User: What surface of the target does this binder cover?

Model: The target is a glutaredoxin domain-containing protein from Geotrichum candidum. The binder, a 114-residue nanobody, covers a patch made of several helices, a short strand and the neighbouring loops. All structures and binding outcomes here are computed, not measured.

User: Here is the target sequence: MANQQLRAKIEATIKEFPVVVYSKSYCPYCQRTKALLRSLDVEGLKVFELDTLGDEGKQIQDELYEITGQRTVPNIFIGGKHIGGNSDLQQLESSGKLKDLLKEAGAL

And the starting binder: QVQLVESGGGLVQAGGSLRLSCAASGSTLSDYDSGWYRQAPGKQRELVAAIGVRGGIDYADSVKGRFTLSRDNAKNTVYLQMNSLKPEDTAVYYCNVHAYEDYWGQGTQVTVSS

Computed backbone of the complex, before any changes:
Amino acid sequence: MANQQLRAKIEATIKEFPVVVYSKSYCPYCQRTKALLRSLDVEGLKVFELDTLGDEGKQIQDELYEITGQRTVPNIFIGGKHIGGNSDLQQLESSGKLKDLLKEAGAL
Amino acid sequence: QVQLVESGGGLVQAGGSLRLSCAASGSTLSDYDSGWYRQAPGKQRELVAAIGVRGGIDYADSVKGRFTLSRDNAKNTVYLQMNSLKPEDTAVYYCNVHAYEDYWGQGTQVTVSS
């Protein structure tokens, strides 16, 4: 019951915003992700700092694991698609694919 | 309990090669970002290379083209192939698994002599 409601909220968020990053404010991997996305001036970036949300932040992280198979932050979605973590995002940029994906999502 | 066992460090002359290994137990590496950081004396620990849950690899600019990160999921092991080594690569290399908490190996010394 609680997991179903939380899953619905997460899925709605991922659909609503072109770029969603589930993050923790102290995490160096999350900082690398946010720095890259900010350097590209993306529109519709929604960041959730899970470490500031108490128990709900932990529940979100657990539910993201159930949805995606990824337990960790950053947990990144672009255009409703699960991108993965920082290393996955960085490879999209270095391979020249990130900007196209952002344009398809309406974030550029 | 996550345990990370590093091996493969040592002394090598400039231009040489080393291969670092990190075998994990207590967690499945493919569920997490994992890889290698390094720390030279008097410097902050810095990323060398990490592989993500979807297989993307983030290399530090200073090692691109010289180092190759790979992961063997069947052996639950991540490898760093280091070619064309330079004295500037001298550091303690740490295996990292980025989970809810970061897990670190004890470190393996890499020393590159000129």

Numbering runs sequentially along each chain, not by an antibody scheme. Each trial edits the best binder so far, the baseline. First, binder I57 has a backbone hydrogen bond to target Q91. Would the I57Y variant bind more weakly or more strongly?

Model: Probably neither; the predictions are roughly equal, so I57 stays. Tyrosine keeps that bond, which plausibly needs no particular side chain, although binder A50 loses its backbone bond to target S87.

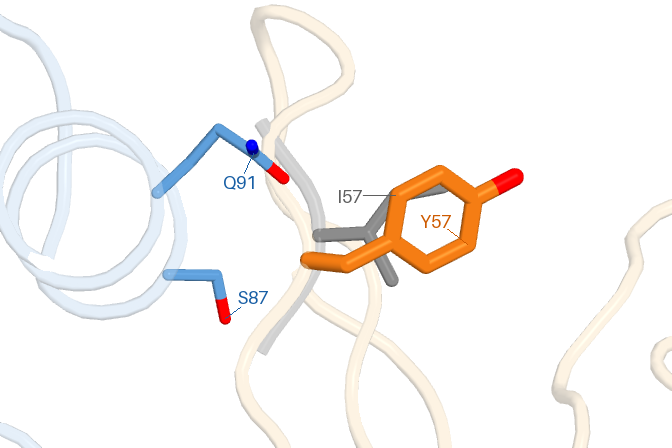
I57Y, with the old side chain gray, the new one orange, and target S87 and Q91 blue. The close-ups each come from a single predicted structure, whose polar contacts are dashed; the text follows the consensus of the predictions, so the two can differ.

User: Binder R54 in CDR2 lies against target I83, G84 and D88, with a backbone bond to D88. True or false: R54Y would boost affinity.

Model: True, predicted affinity goes up, and R54Y joins the baseline. Tyrosine keeps those contacts and adds packing and a hydrogen bond with target H82. Covering more of this strand probably explains the gain.

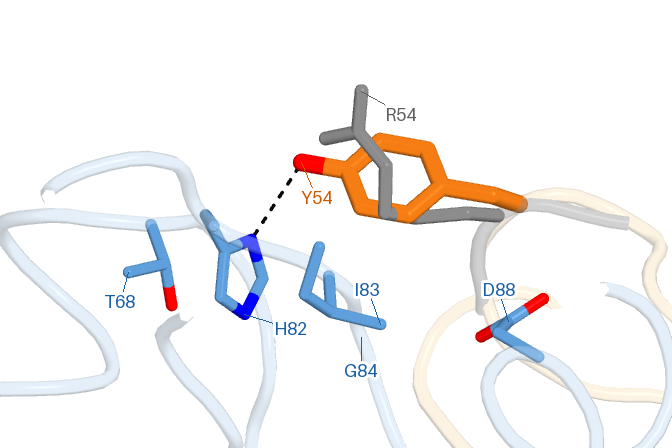
R54Y beside target H82, I83, G84 and D88.

User: Binder D33 touches target Y29 and hydrogen-bonds to S87, near the like-charged D88. Binder D58 forms a salt bridge with target R32, bonds to N86 and touches S87 and Q90. Would binding be better or worse after D33I with D58E?

Model: Far worse, by prediction, so neither is kept. No reliable bound arrangement emerges. Disrupted polar contacts may be responsible, but this trial cannot separate the two edits.

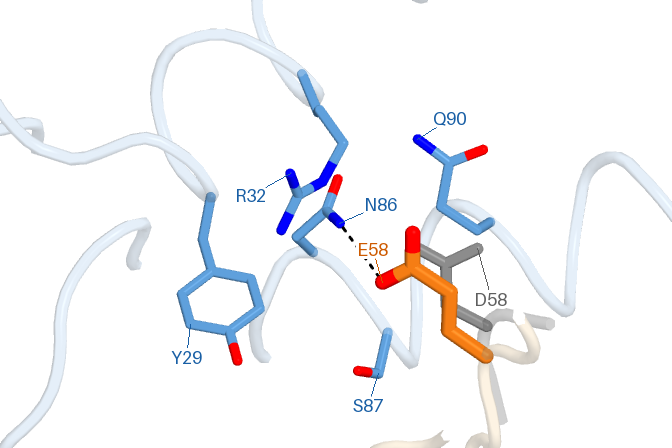
D58E with target R32, N86, S87 and Q90.

User: Binder G56 has a backbone bond to target D88, and binder A99 grazes target T72. If I introduce G56E and A99K, does binding go down?

Model: Yes, predicted binding drops, and the baseline stands. The nanobody sits differently, with E56 forming a salt bridge to target R32 and K99 a backbone bond to target T72. These new contacts apparently do not make up for leaving the earlier position.

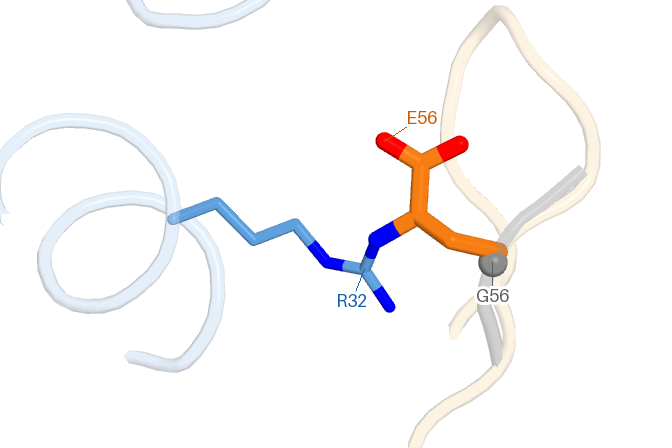
G56E and target R32, with the old binder laid onto the new pose.

User: Back to binder D33, which meets target Y29 and S87. Does D33L alone weaken or strengthen the association?

Model: It greatly weakens the predicted association, leaving no trustworthy complex, and is dropped. Leucine is close to aspartate in size, but its side chain cannot hydrogen-bond, which suggests that target S87 needs a polar partner.

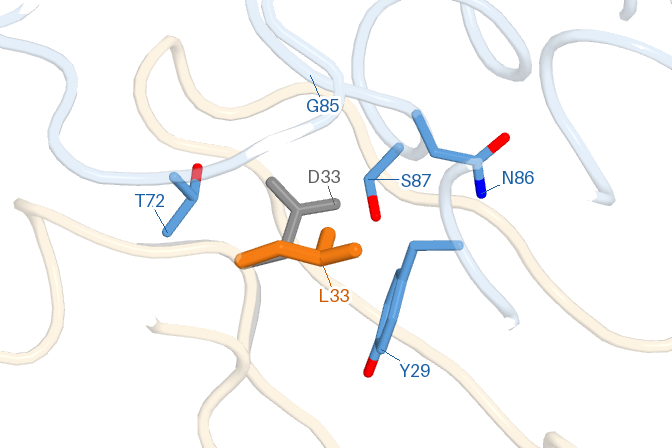
D33L laid onto the earlier pose, near target Y29, N86 and S87.

User: Binder D33 still has those contacts, while binder Y100 rests against target K58 and Q61. Would a variant with D33E and Y100D bind more weakly than the baseline, or more strongly?

Model: More strongly, the prediction says, and both edits carry forward. E33 keeps the contact with target Y29 and the bonds to S87, adds packing against S87, and no longer has its charge close to D88. Binder D100 touches target R71. Glutamate may place its charge more comfortably, though either edit could be contributing.

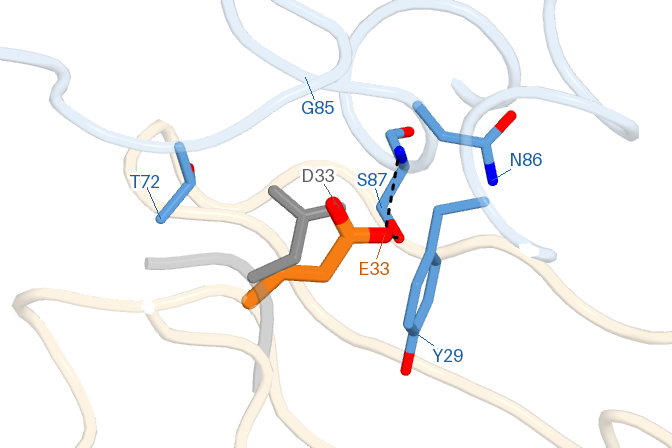
D33E among target Y29, G85, N86 and S87.

User: Binder V53 only brushes target D88. True or false: V53W would raise affinity.

Model: True, computed affinity rises, and W53 enters the baseline. Its broad ring lies against target G69 and Q70, probably covering surface that valine leaves open, and it gains a backbone bond to D88. Elsewhere, binder E33 gains a bond to the target N86 backbone, and binder D100 a salt bridge with target K24.

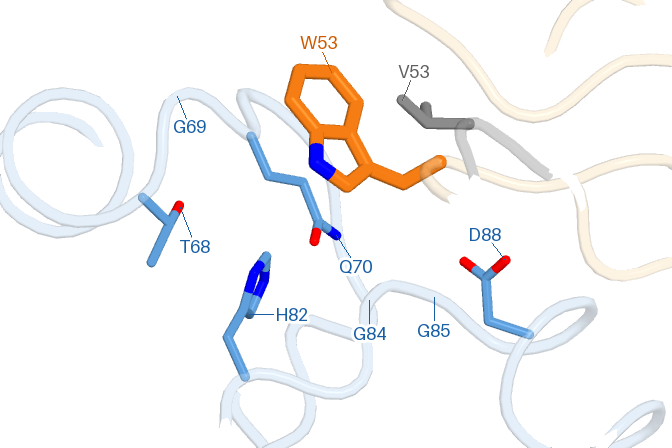
V53W with target G69, Q70, G84 and D88.

User: Binder Y54 spans target H82, I83, G84 and D88, and binder G56 has its backbone bond to D88. Is binding better or worse after Y54R with G56L?

Model: Much worse in the prediction, so both are discarded. R54 only bonds to the target I83 backbone, while L56 touches target D88 and Q91. The links from binder I57 to target Q91 and binder D100 to target K24 disappear. Lost packing along the strand is a plausible cause, but neither edit can be singled out.

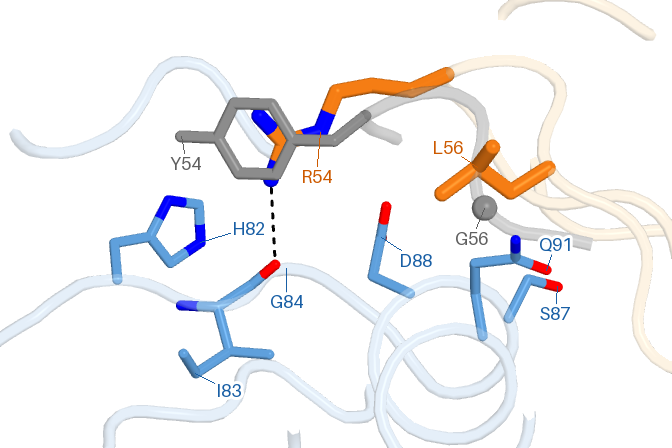
Y54R and G56L near target H82, I83, D88 and Q91.

User: Binder E33 touches target Y29 and bonds to N86 and S87. If I introduce E33D, does binding go down?

Model: Yes, it is predicted to drop, so E33 stays. Aspartate still touches target Y29 and bonds to the S87 side chain, but misses the N86 and S87 backbone. Since the charge is unchanged, this points to glutamate's extra reach.

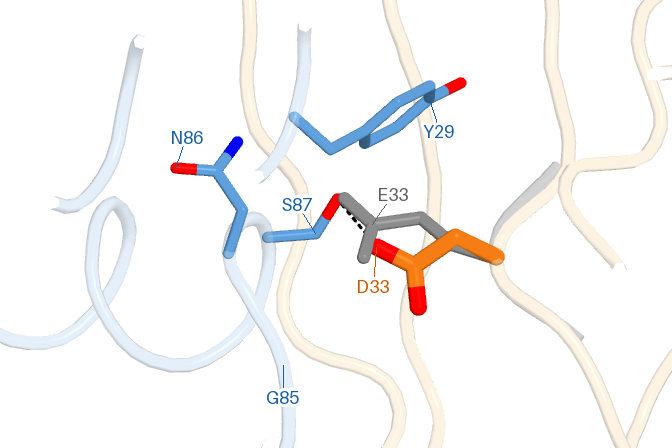
E33D beside target Y29, G85, N86 and S87.

User: Binder Y54 hydrogen-bonds to target H82 and covers that strand. Does Y54K weaken or strengthen the association?

Model: Neither, as modelled, and the baseline keeps Y54. Lysine covers the same residues and bonds to the target H82 backbone. Binder W53 also gains contact with H82, while binder D100 loses its salt bridge. Engaging H82 may matter more than having an aromatic ring.

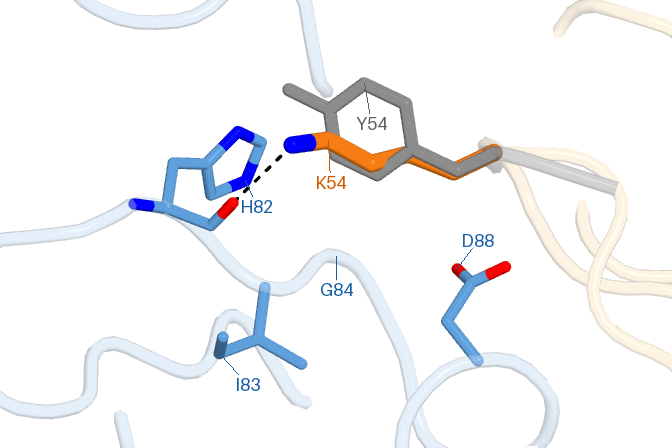
Y54K against target H82, I83, G84 and D88.

User: Binder Y32 in CDR1 rests on target T72, and binder G56 has its backbone bond to target D88. Would Y32V with G56H bind more weakly or more strongly?

Model: More strongly, by prediction, and the pair joins the baseline. V32 still touches target T72, while H56 hydrogen-bonds to target D88 and lies against D88 and Q91. Nearby contacts shift: binder Y37 gains a bond to target R32 and binder W53 reaches target G84, while binder G55 and I57 lose backbone bonds. Histidine's added contacts are a tempting explanation, but its effect is not isolated.

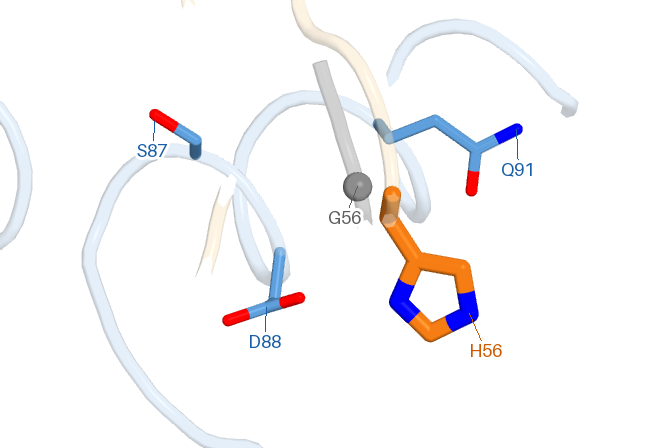
G56H with target S87, D88 and Q91.

User: Binder H98 in CDR3 sits against target Y29 and bonds to the V73 backbone. True or false: H98E would boost affinity.

Model: False; predicted affinity falls sharply, with no dependable binding mode, and H98 stays. Glutamate probably cannot reproduce the way a flat, polar ring packs and hydrogen-bonds at once.

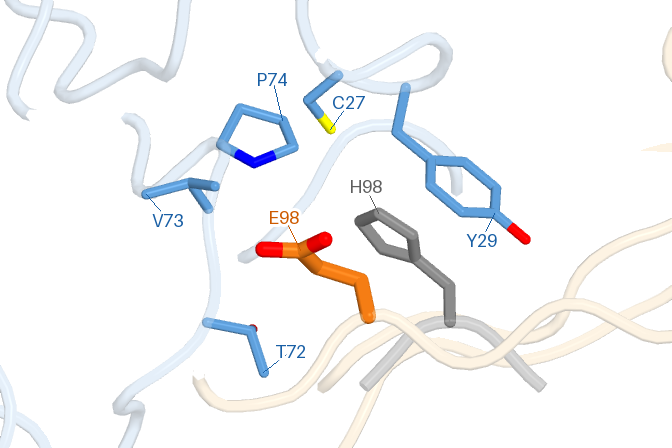
H98E near target C27, Y29, T72 and V73.

User: Would binding be better or worse after H98Q, at that same contact with target Y29 and V73?

Model: Far worse, apparently: the prediction again finds no convincing complex, and the edit is dropped. Glutamine is neutral and can hydrogen-bond, so charge alone seems not to explain the previous loss. Histidine's shape likely matters.

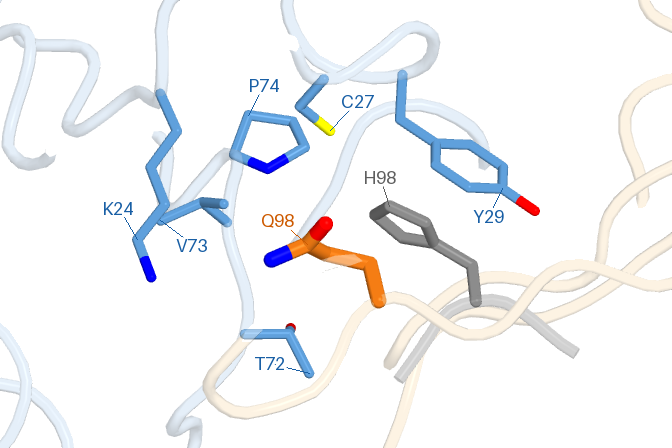
H98Q near target Y29, V73 and P74.

User: In the current baseline, binder D58 touches target S87 and Q90. If I introduce D58T, does binding go down?

Model: Yes, computed binding drops steeply, with no reliable placement, so D58 remains. Threonine removes the charge and branches near the backbone. Either might matter, but the modest contacts do not explain so large a loss.

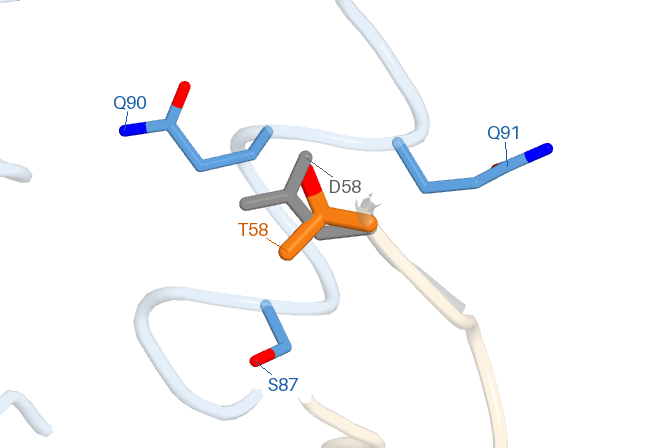
D58T beside target S87, Q90 and Q91.

User: With binder Y54 on the target H82 strand and binder D58 against target S87 and Q90, does Y54D plus D58N weaken or strengthen the association?

Model: It is predicted to weaken it severely, giving no credible complex, and neither edit is kept. A short acid at position 54 may miss target H82 and repel D88, while D58N removes a charge. Their shares of the loss are unknown.

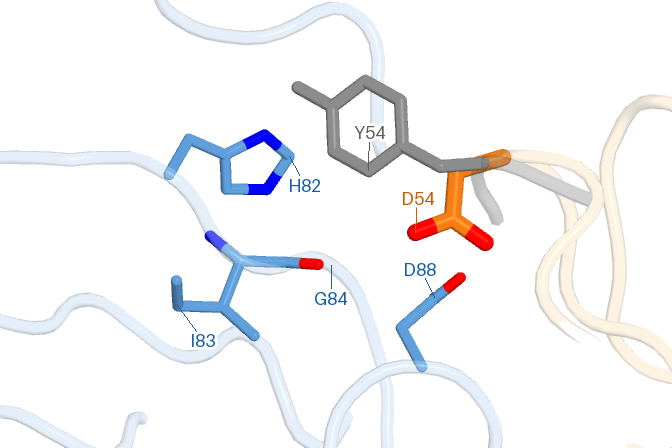
Y54D laid onto the earlier pose, with target H82, I83, G84 and D88.

User: Binder D102 in CDR3 just skims target P28 and Y29. Would D102Y bind more weakly than the baseline, or more strongly?

Model: Much more weakly, most likely; no well-defined complex is predicted, and D102 stays. Such light contact does not account for this. Tyrosine might crowd the interface or reshape the loop.

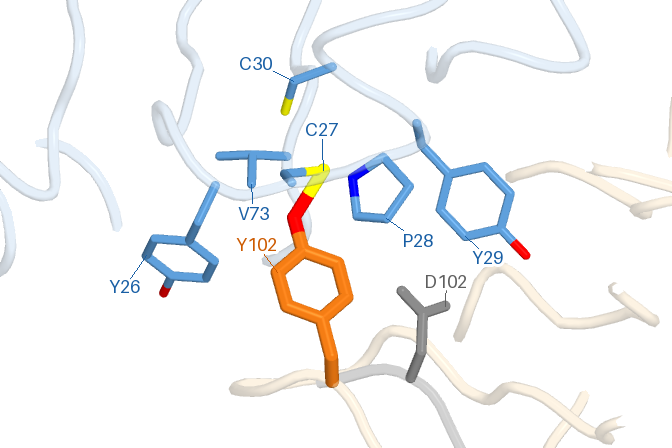
D102Y near target Y26, P28 and Y29.

User: Binder A99 makes only glancing contact with target T72. True or false: A99K alone would raise affinity.

Model: False; expected affinity goes far down, so A99 is retained. Lysine also merely grazes target T72, and the contacts offer no explanation.

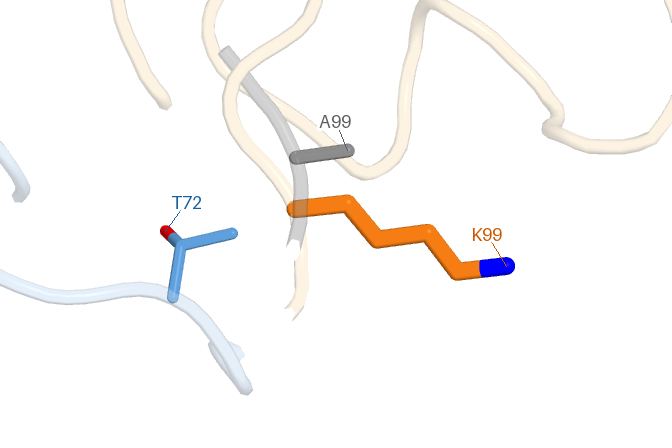
A99K beside target T72.

User: Binder E33 now touches target Y29 and G85 and bonds to N86 and S87. Is binding better or worse after E33D on this baseline?

Model: Far worse in the prediction, with no reliable bound structure, so E33 stays. The same shortening costs more than before, suggesting that this baseline depends more on glutamate's reach.

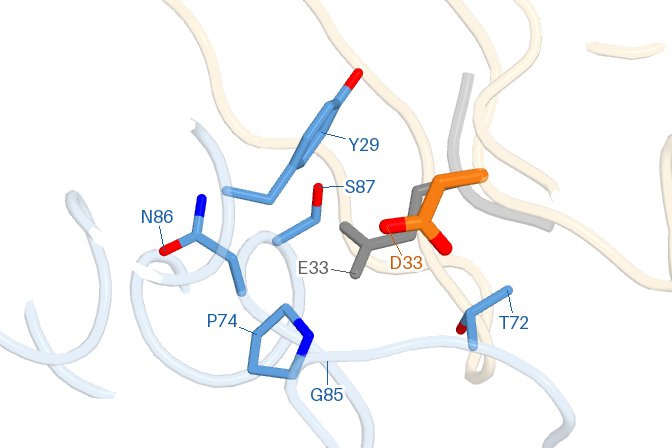
E33D among target Y29, G85, N86 and S87.

User: Binder I51 brushes target S87, and binder W53 covers target G69, Q70 and G84, with a backbone bond to D88. Does I51L with W53H weaken or strengthen the association?

Model: It greatly weakens the modelled association, and both are discarded. L51 still brushes target S87, while H53 keeps target Q70 and D88 but loses G69 and G84. Binder D58 gains a salt bridge with target R32, but binder Y37 loses its bond there, and binder E33 comes near the like-charged target D88. The smaller ring may be responsible, though I51L could contribute.

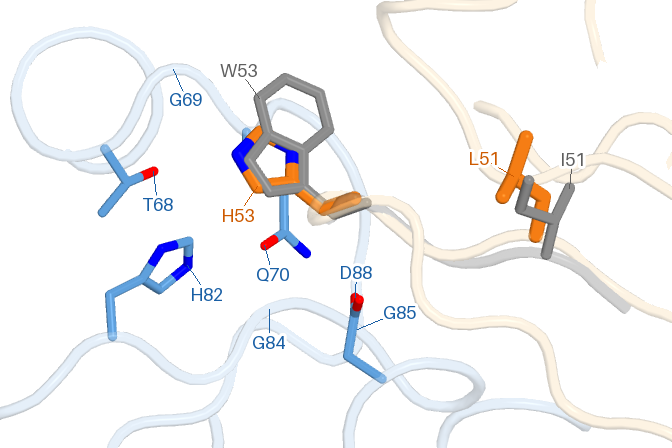
W53H and I51L with target G69, Q70, G84 and D88.

User: Which design is best overall?

Model: The one carrying Y32V, D33E, V53W, R54Y, G56H and Y100D. It is predicted to bind far better than the start, and its interface is modelled with confidence.

Its sequence is: QVQLVESGGGLVQAGGSLRLSCAASGSTLSDVESGWYRQAPGKQRELVAAIGWYGHIDYADSVKGRFTLSRDNAKNTVYLQMNSLKPEDTAVYYCNVHADEDYWGQGTQVTVSS

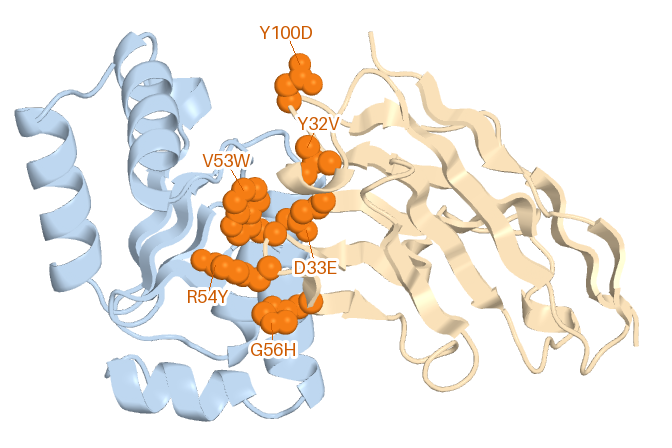
The whole final complex, with the target pale blue, the binder pale orange, and side chains that differ from the start as orange spheres.

User: What does this target want from a binder?

Model: The predictions favor surrounding target Y29 with binder E33, Y37, N96 and H98. Position 33 does best with glutamate, long enough to bond to the target N86 and S87 backbone. Position 98 favors histidine, which combines ring packing with a bond to the target V73 backbone.

In CDR2, they favor a large aromatic at 53 over target G69, Q70 and G84, and a side chain at 54 that engages target H82, as tyrosine and lysine both do. Aspartate is preferred at 58. Histidine at 56 fits against target D88 and Q91, although its benefit is seen only together with Y32V.

They argue against shortening binder E33 or making that position hydrophobic, replacing H98 or D58, and placing lysine at 99 or tyrosine at 102. Those last two positions hardly touch the target, yet both edits sharply reduce predicted binding, so light contact does not mean a position is free to change.